Designing an antibody against a dinitrogenase iron-molybdenum cofactor biosynthesis domain-containing protein

The surface this antibody Fv covers is mostly loops, mixing aromatic, sulfur-containing and charged side chains, with a little helix and strand. It belongs to a dinitrogenase iron-molybdenum cofactor biosynthesis domain-containing protein from Methanomassiliicoccales. Every structure and binding effect here comes from computation, not measurement.

Target sequence: MEADKPRMTLDGYYHWISVNGERYEMDVIIHRDGSVTERFEELSIPYKYGFHIPLSEAELDFLKQEKPKKVIIGCGYKGMMDLTLGAKEFMKSFDYVAKTTQDAIQIINEGKEQDFVAIMHVKC

Starting antibody: VH: QVQLVESGGVVVQPGGSLRLSCAASGFTLDGGSMHWVRQAPGKGLEWVSLIVLLVDASHYSDSVKGRFTISRDNSKNSLYLQMNSLRTEDTALYYCAKTPPYSPSGGGFHAWGQGTLVTVSS VL: QSVLTQPPSASGTPGQRVTISCSGSSANIGYASVNWYQHLPGTAPKLLIYSNNKRPSGVPDRFSGSKSGTSASLAISGLQSEDEADYYCAAWDEDGNLVFGGGTKLTVL

The predicted pose of the binder on its target:
């Protein structure tokens, strides 16, 4: 039995995201149960290229515990957060989409899938 | 062996349209970004456009915004630049360039093509 | 006018050390990493330096880069005749656009 998740309403712009009216000025995970925590960005620092920190497989192990039906990745408002090669390999076990953060917000607000985890980058 | 080969550069009249192609080999179009960079005669390098391959997001310099469209076709492993409403100042050698596969903006252009020449002249 | 300012020319004699400056702003060099490209006429540009000071495989260690505040510098030690080329700095800006310097023509005397 999967827990019921309230329908979510997101909004955002460069440097922030709002989840059900609560504003976050850093990258976040929206968990399967609807809770919101800070992204594990520090685990991806060893994978940094230039000034950008990608989404690496080191950040993704929590998905094995949560086992969401869908993973939604907001790659920044300009799409500049990529996945490492290891992250892409890790994500083959999941039904996922990677979008700009604005498009990811729109997917979540449309509400066609309620059983998801989202990882949302709020910068470029 | 990573390789980029541009084609499609010809002489066109002002107001005309032209599509450039960039055939990629040695990698897949699944990460990083691809770019068009041009060099007008006697001038320096000028960034034109990019596409972020993971999310299919496109960005353009102000000089071409609204006139040029960048796109890609994964089945042909190719990048395109559709150029409309061409002006004489669009005359340049057009290069296709690629960043590393997980760095759309941070790793520089580790792969470049040899360029294709577009001349916009009446 | 280039967003990033480079001297239009530089020169040196074989064996000397030459530096090429690149001046920008907090919105580009102050925000993001600097890359350098070498461009020999008739060939494709070549990545010389990325992430301010890192060399790709195959670039000799006599090429080095640095960044301080809103400025960057390319240094070429042990100057050789094949180093005669155009050199461009480049950086991303806060809006996700790539900006190039105007280029520096290096002459080896």
């Amino acid at each position: 039995m999967e827990a019921d998740k309230p329908r979510m309403t997101l909004d955002g712009y460069y440097h922030w995201i709002s989840v059900n009216g609560e504003r976050y000025e850093m990258d976040v995970i929206i968990h399967r149960d609807g809770s919101v925590t800070e992204r594990f960005e520090e685990l991806s620092i060893p994978y940094k290229y230039g000034f950008h920190i990608p989404l690496s497989e080191a950040e993704l192990d929590f998905l094995k515990q949560e086992k969401p039906k869908k993973v939604i990745i907001g790659c920044g408002y300009k799409g500049m957060m990529d996945l490492t090669l290891g992250a892409k390999e890790f994500m083959k076990s999941f039904d996922y989409v990677a979008k700009t953060t604005q498009d990811a917000i729109q997917i979540i607000n449309e509400g066609k899938e309620q059983d998801f985890v989202a990882i949302m980058h709020v910068k470029c | 062996q990573v390789q980029l080969v541009e084609s499609g550069g010809v002489v066109v009249q002002p107001g005309g349209s032209l599509r450039l192609s960039c055939a990629a080999s040695g990698f897949t179009l699944d990460g990083g970004s691809m770019h068009w960079v041009r060099q007008a005669p006697g001038k320096g390098l000028e960034w034109v456009s990019l596409i972020v391959l993971l999310v299919d997001a496109s960005h353009y310099s102000d000089s071409v915004k609204g006139r040029f469209t960048i796109s890609r076709d994964n089945s042909k492993n190719s990048l395109y630049l559709q150029m409309n409403s061409l002006r004489t100042e669009d005359t340049a050698l057009y290069y296709c360039a690629k960043t590393p596969p997980y760095s759309p903006s941070g790793g520089g252009f580790h792969a470049w093509g040899q360029g294709t020449l577009v001349t916009v002249s009446s | 006018q280039s967003v990033l300012t480079q001297p239009p020319s530089a020169s040196g004699t074989p064996g000397q050390r030459v530096t090429i400056s690149c001046s920008g702003s907090s919105a580009n060099i102050g925000y993001a990493s600097v890359n350098w490209y070498q461009h020999l006429p008739g060939t494709a540009p070549k990545l010389l330096i990325y992430s301010n000071n890192k060399r790709p495989s195959g670039v000799p260690d006599r090429f080095s880069g640095s960044k301080s505040g809103t400025s960057a510098s390319l240094a070429i030690s042990g100057l050789q005749s094949e180093d005669e080329a155009d050199y461009y700095c480049a950086a991303w800006d806060e809006d996700g656009n790539l900006v190039f310097g105007g280029g520096t023509k290096l002459t080896v005397l």

Numbering runs sequentially along each chain. Antibody residues are marked heavy-chain or light-chain, and all others belong to the target. Each round modifies the parent sequence, the best design so far.

1. Problem: What do light-chain Trp92→Phe and Asn97→Phe do in CDR-L3? The tryptophan touches Phe51 and Met80, while the asparagine has no stable contact. Solution: Predicted affinity rises, and both changes join the parent sequence. Light-chain Phe92 keeps only Phe51, and light-chain Phe97 finds no steady partner, so the contacts leave the gain unexplained.

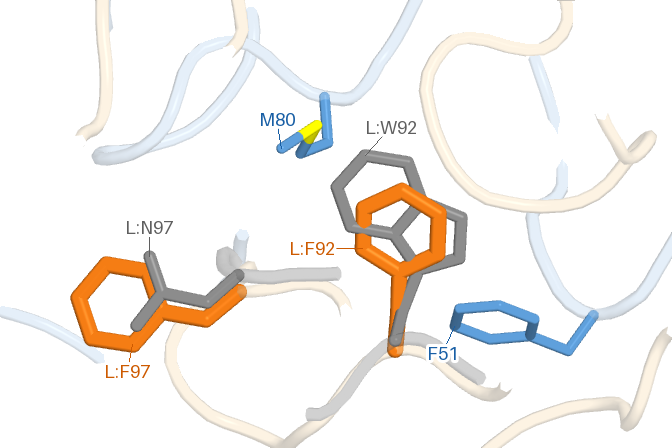
Light-chain Trp92→Phe and Asn97→Phe near Phe51 and Met80, with old side chains gray, new ones orange and target residues blue. Here and below, any dashes link polar atoms that lie close in one sampled model; the text follows the consensus of the predictions, so the two can differ.

2. Problem: How do heavy-chain Ser103→Asp and light-chain Glu94→Pro fare? The serine rests against Tyr49 and hydrogen-bonds to its backbone; the glutamate's backbone bonds to Tyr14. Solution: This is a better predicted binder, and both changes are kept. The aspartate still touches Tyr49, while the proline meets Cys124 and makes a backbone hydrogen bond to Lys78. Proline may steady CDR-L3, though either change could be responsible.

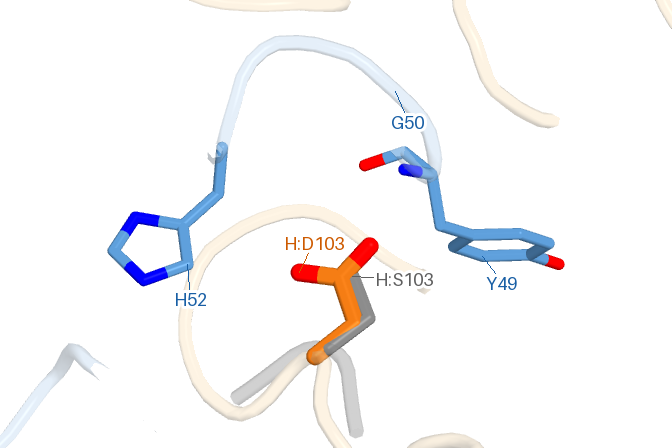
Heavy-chain Ser103→Asp with Tyr49, Gly50 and His52.

3. Problem: What follows from heavy-chain Asp103→Pro and light-chain Pro94→Leu? The old residues contact Tyr49, and Lys78 and Cys124, respectively. Solution: Predicted affinity falls sharply, so the parent sequence stays. The new proline reaches Tyr49, Pro54, Asp82 and Thr84, but the pose shifts and the leucine trades its predecessor's partners for Tyr14. Moving a rigid residue from one loop to another may reshape both.

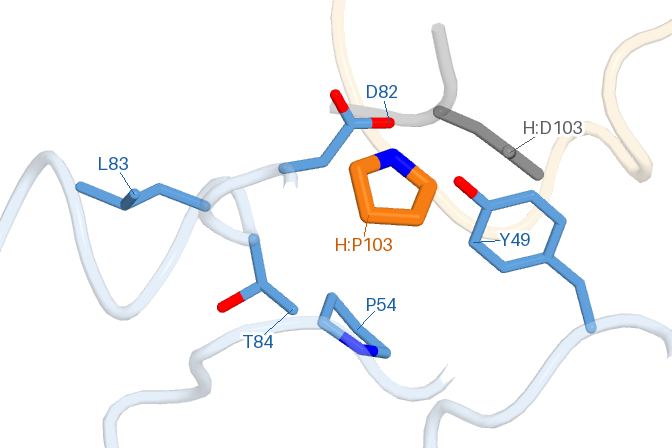
Heavy-chain Asp103→Pro with Tyr49, Pro54, Asp82 and Thr84, the old binder laid onto the new pose.

4. Problem: What about light-chain Tyr50→Trp, at a framework position that leans against Tyr49? Solution: The change is predicted to be neutral and is not kept. Tryptophan makes no lasting contact, and heavy-chain Pro100 also leaves Tyr49, suggesting that these contacts contribute little.

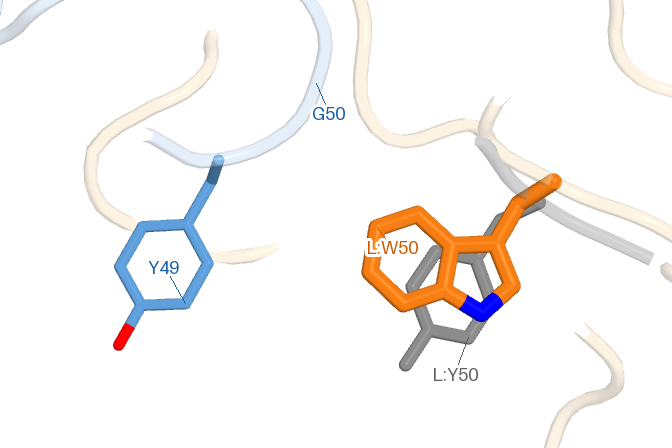
Light-chain Tyr50→Trp beside Tyr49 and Gly50.

5. Problem: What is the effect of heavy-chain Gly32→Leu in CDR-H1, where the glycine backbone hydrogen-bonds to Asp82? Solution: It is computed to be strongly unfavorable and is dropped. Leucine touches Asp82 without that bond, the pose moves, and heavy-chain Asp30 loses its backbone bond to Lys88. A bulky side chain probably prevents the loop's close approach.

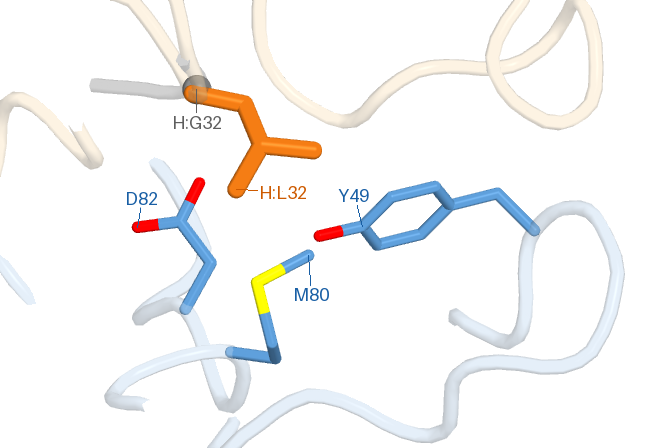
Heavy-chain Gly32→Leu with Tyr49, Met80 and Asp82.

6. Problem: How do heavy-chain Ser105→Pro and light-chain Ser51→Leu behave together? The first serine touches Met80, and the second grazes Gly50. Solution: Predicted affinity is much lower, and neither is retained. Proline keeps Met80 and leucine reaches Tyr49, but heavy-chain Val52 loses Met80 and heavy-chain Tyr102 loses its backbone bond to Asp82. A second consecutive proline may distort CDR-H3, or the leucine may crowd the interface.

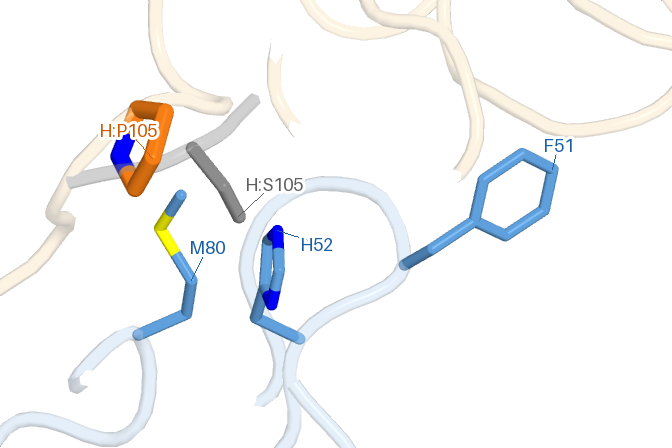
Heavy-chain Ser105→Pro with Phe51, His52 and Met80.

7. Problem: What comes of heavy-chain His59→Glu with light-chain Tyr50→Leu? The histidine lies along Lys78 and hydrogen-bonds to its backbone; the tyrosine touches Tyr49. Solution: The variant is a poorer predicted binder and is set aside. Glutamate forms a salt bridge with Lys78 and leucine keeps Tyr49, but light-chain Pro94 loses Lys78 and Cys124. An exposed charge pair may not repay the lost backbone bonds.

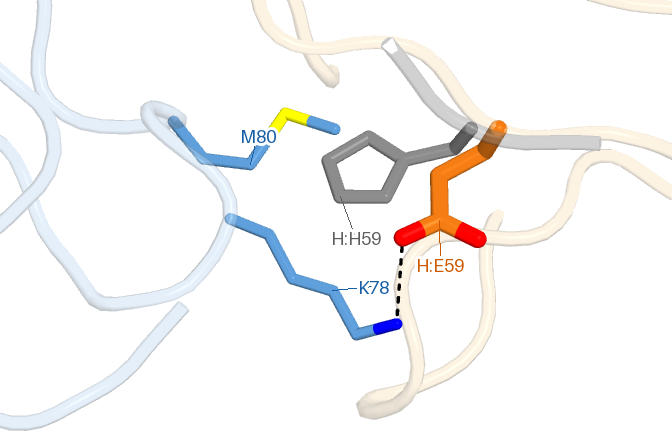
Heavy-chain His59→Glu with Lys78 and Met80.

8. Problem: What happens with heavy-chain Asp103→Gln and light-chain Ser33→Arg? The aspartate touches Tyr49, and the serine only brushes Gly50 and Phe51. Solution: Predicted affinity falls steeply, leaving the parent sequence unchanged. Glutamine stays against Tyr49 and arginine meets Gly50, while contacts with Leu83 and Cys124 fade elsewhere. The longer side chains may crowd this target loop.

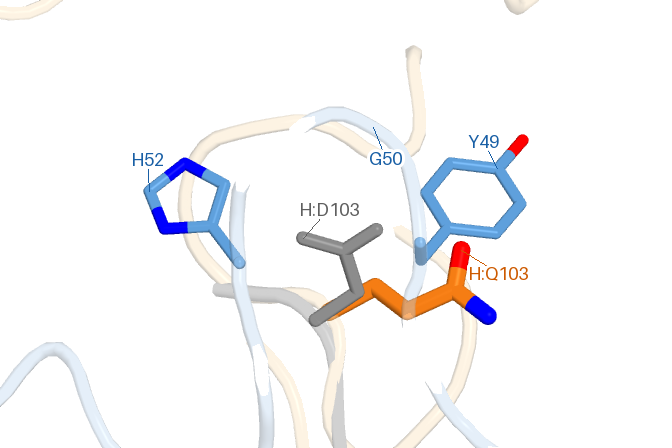
Heavy-chain Asp103→Gln with Tyr49, Gly50 and His52.

9. Problem: How does CDR-H2 respond to heavy-chain Leu54→Ser and His59→Ile? The leucine sits against Asp82, Leu83 and Ala98, and the histidine holds Lys78. Solution: The pair is predicted to be highly deleterious and is discarded. No reliable binding pose emerges. Serine offers little nonpolar surface and isoleucine's side chain cannot hydrogen-bond, so two anchors may be lost together.

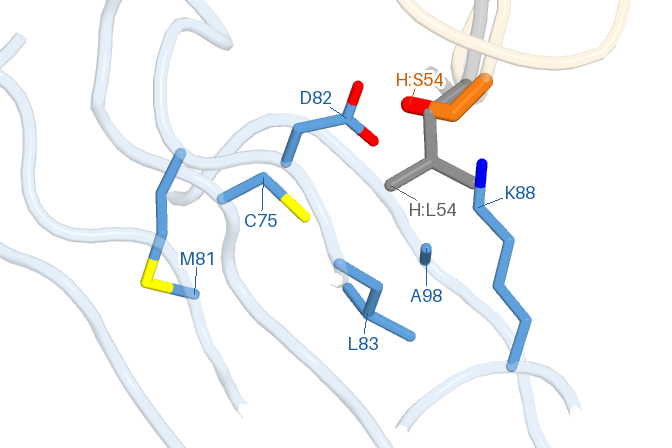
Heavy-chain Leu54→Ser with Asp82, Leu83 and Ala98, the variant laid onto the earlier pose.

10. Problem: Where do light-chain Tyr31→Asp and Pro94→Glu lead? The tyrosine touches Phe51, and the proline engages Lys78 and Cys124. Solution: Predicted affinity is lower, so the parent sequence stands. Aspartate scarcely reaches Phe51, which light-chain Phe92 also loses, and the restored glutamate has no stable partner. Carboxylates probably substitute poorly for rings beside these nonpolar groups.

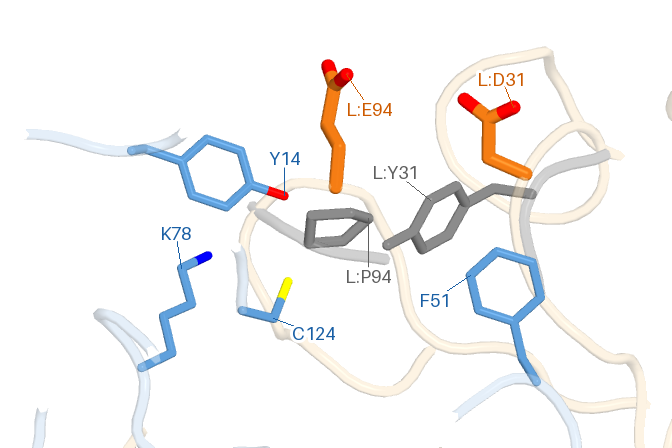
Light-chain Tyr31→Asp and Pro94→Glu with Tyr14, Phe51, Lys78 and Cys124.

11. Problem: What does light-chain Ser33→Gly do, given the serine's faint contact with Gly50 and Phe51? Solution: Predicted affinity is higher, and the change enters the parent sequence. Glycine makes no steady contact itself, but light-chain Phe92 now reaches His52. Removing the side chain may let the target loop settle closer, consistent with the arginine variant in round 8.

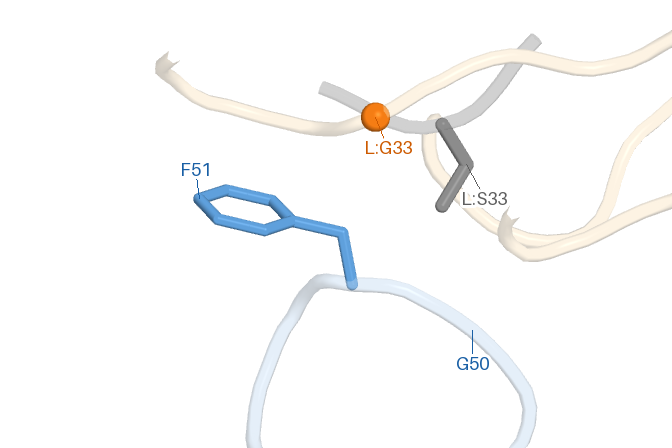
Light-chain Ser33→Gly beside Gly50 and Phe51.

12. Problem: How do heavy-chain Tyr102→Trp and Pro104→Arg affect CDR-H3? The tyrosine touches Pro54, Asp82 and Thr84; the proline touches Met80 and Asp82. Solution: This is a far poorer predicted binder and goes no further. Tryptophan gains Tyr47 and Tyr49, but arginine finds no partner, the pose shifts, and hydrogen bonds to Gly50 and His52 disappear. The loop's fit probably matters more than extra aromatic contact.

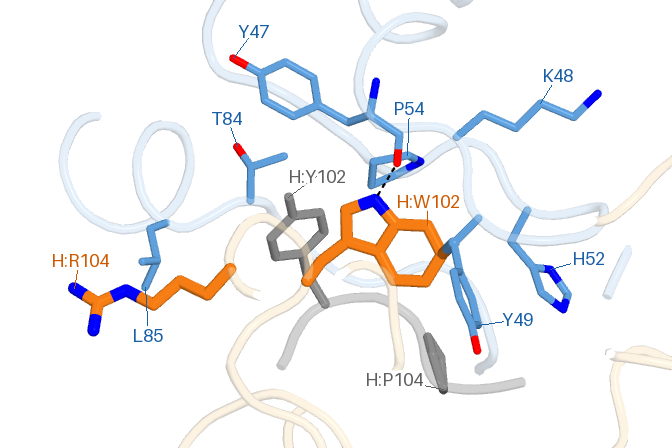
Heavy-chain Tyr102→Trp and Pro104→Arg with Tyr47, Tyr49, Pro54 and Thr84.

13. Problem: What results from heavy-chain Pro100→Leu and light-chain Asp93→Met? The proline rests against Tyr49, while the aspartate has no steady target contact. Solution: The combination is computed to be very unfavorable and is not adopted. Leucine keeps Tyr49 and methionine stays unengaged, yet light-chain Pro94 and Asp95 lose their backbone bond and salt bridge to Lys78. Either replaced residue may help shape its loop.

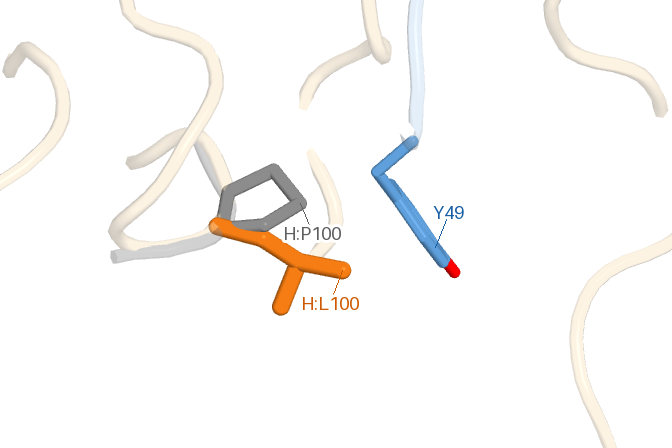
Heavy-chain Pro100→Leu beside Tyr49.

14. Problem: What do heavy-chain Leu54→Tyr and Asp103→Ser bring? The leucine touches Asp82 and Ala98, and the aspartate now hydrogen-bonds to the Gly50 backbone. Solution: Predicted affinity falls a long way, and both are left behind. Tyrosine reaches Leu83, Lys88 and Ala98 and bonds to Tyr96, but serine only touches Tyr49, and the Lys78 salt bridge breaks. The larger ring may disturb the fit, or the Gly50 bond may be missed.

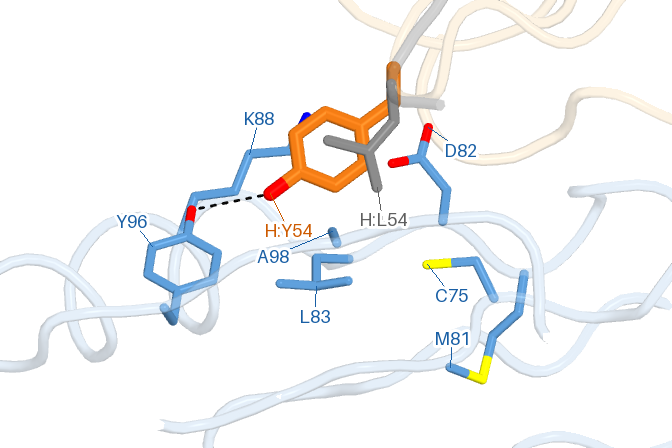
Heavy-chain Leu54→Tyr with Asp82, Leu83, Lys88, Tyr96 and Ala98.

15. Problem: How do light-chain Ala32→Val and Phe92→Thr play out? The alanine touches Phe51, and the phenylalanine touches His52 and Cys124. Solution: They are predicted to be deleterious, so the parent sequence remains. Valine keeps Phe51, but threonine loses both partners, light-chain Tyr31 leaves Phe51, and CDR-L3's polar bonds to Lys78 vanish. Threonine is probably too small to replace the ring, though valine may also crowd its neighbor.

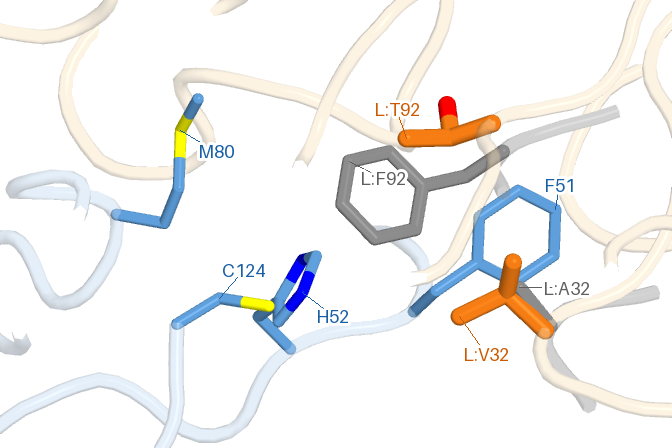
Light-chain Ala32→Val and Phe92→Thr with Phe51, His52, Met80 and Cys124.

16. Problem: What follows from heavy-chain Val52→Asn and Val55→Met? The first valine touches Gly79 and Met80; the second nestles among Cys75, Gly79, Ala98 and Lys99. Solution: Predicted affinity is far lower, and neither change is kept. The complex cannot be modelled with confidence. This patch likely suits compact nonpolar side chains better than a polar amide or a long, flexible chain.

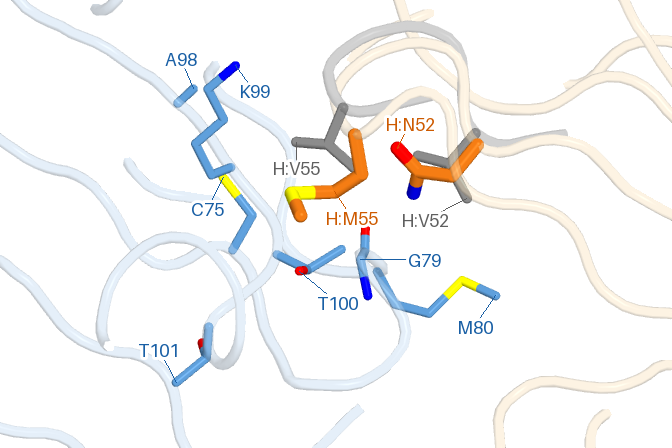
Heavy-chain Val52→Asn and Val55→Met with Cys75, Gly79, Met80, Ala98 and Lys99, the variant laid onto the earlier pose.

The best design comes from round 11 and is a far better predicted binder than the start, with a confidently modelled interface. It carries heavy-chain Ser103→Asp and light-chain Ser33→Gly, Trp92→Phe, Glu94→Pro and Asn97→Phe.

Final antibody: VH: QVQLVESGGVVVQPGGSLRLSCAASGFTLDGGSMHWVRQAPGKGLEWVSLIVLLVDASHYSDSVKGRFTISRDNSKNSLYLQMNSLRTEDTALYYCAKTPPYDPSGGGFHAWGQGTLVTVSS VL: QSVLTQPPSASGTPGQRVTISCSGSSANIGYAGVNWYQHLPGTAPKLLIYSNNKRPSGVPDRFSGSKSGTSASLAISGLQSEDEADYYCAAFDPDGFLVFGGGTKLTVL

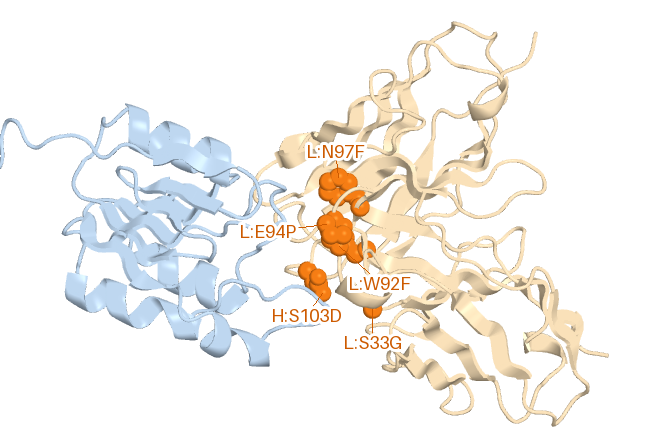
The final complex, with the target pale blue, the binder pale orange and side chains that differ from the start as orange spheres.

What does this target want? The predictions favor compact nonpolar side chains at heavy-chain Val52, Leu54 and Val55, covering the surface from Gly79 and Met80 to Ala98. Near Asp82 they favor heavy-chain Gly32, whose backbone makes the bond, and the rings of heavy-chain Tyr102 and Pro104. Heavy-chain Asp103 and Ser105 supply short polar groups for Gly50 and His52.

The favored light chain offers aromatics, with light-chain Tyr31 against Phe51, light-chain Phe92 against His52 and Cys124, and light-chain Phe97 against Lys78 and Met80. Lys78 also takes hydrogen bonds from heavy-chain His59 and light-chain Pro94, and a salt bridge from light-chain Asp95.

The firmest lessons come from single changes, where the predictions favor glycine at heavy-chain 32 and light-chain 33. Paired changes argue more tentatively against adding or removing CDR-H3 prolines, making the CDR-H2 nonpolar patch polar or bulky, and gaining new contacts at the expense of the bonds to Lys78 and Asp82.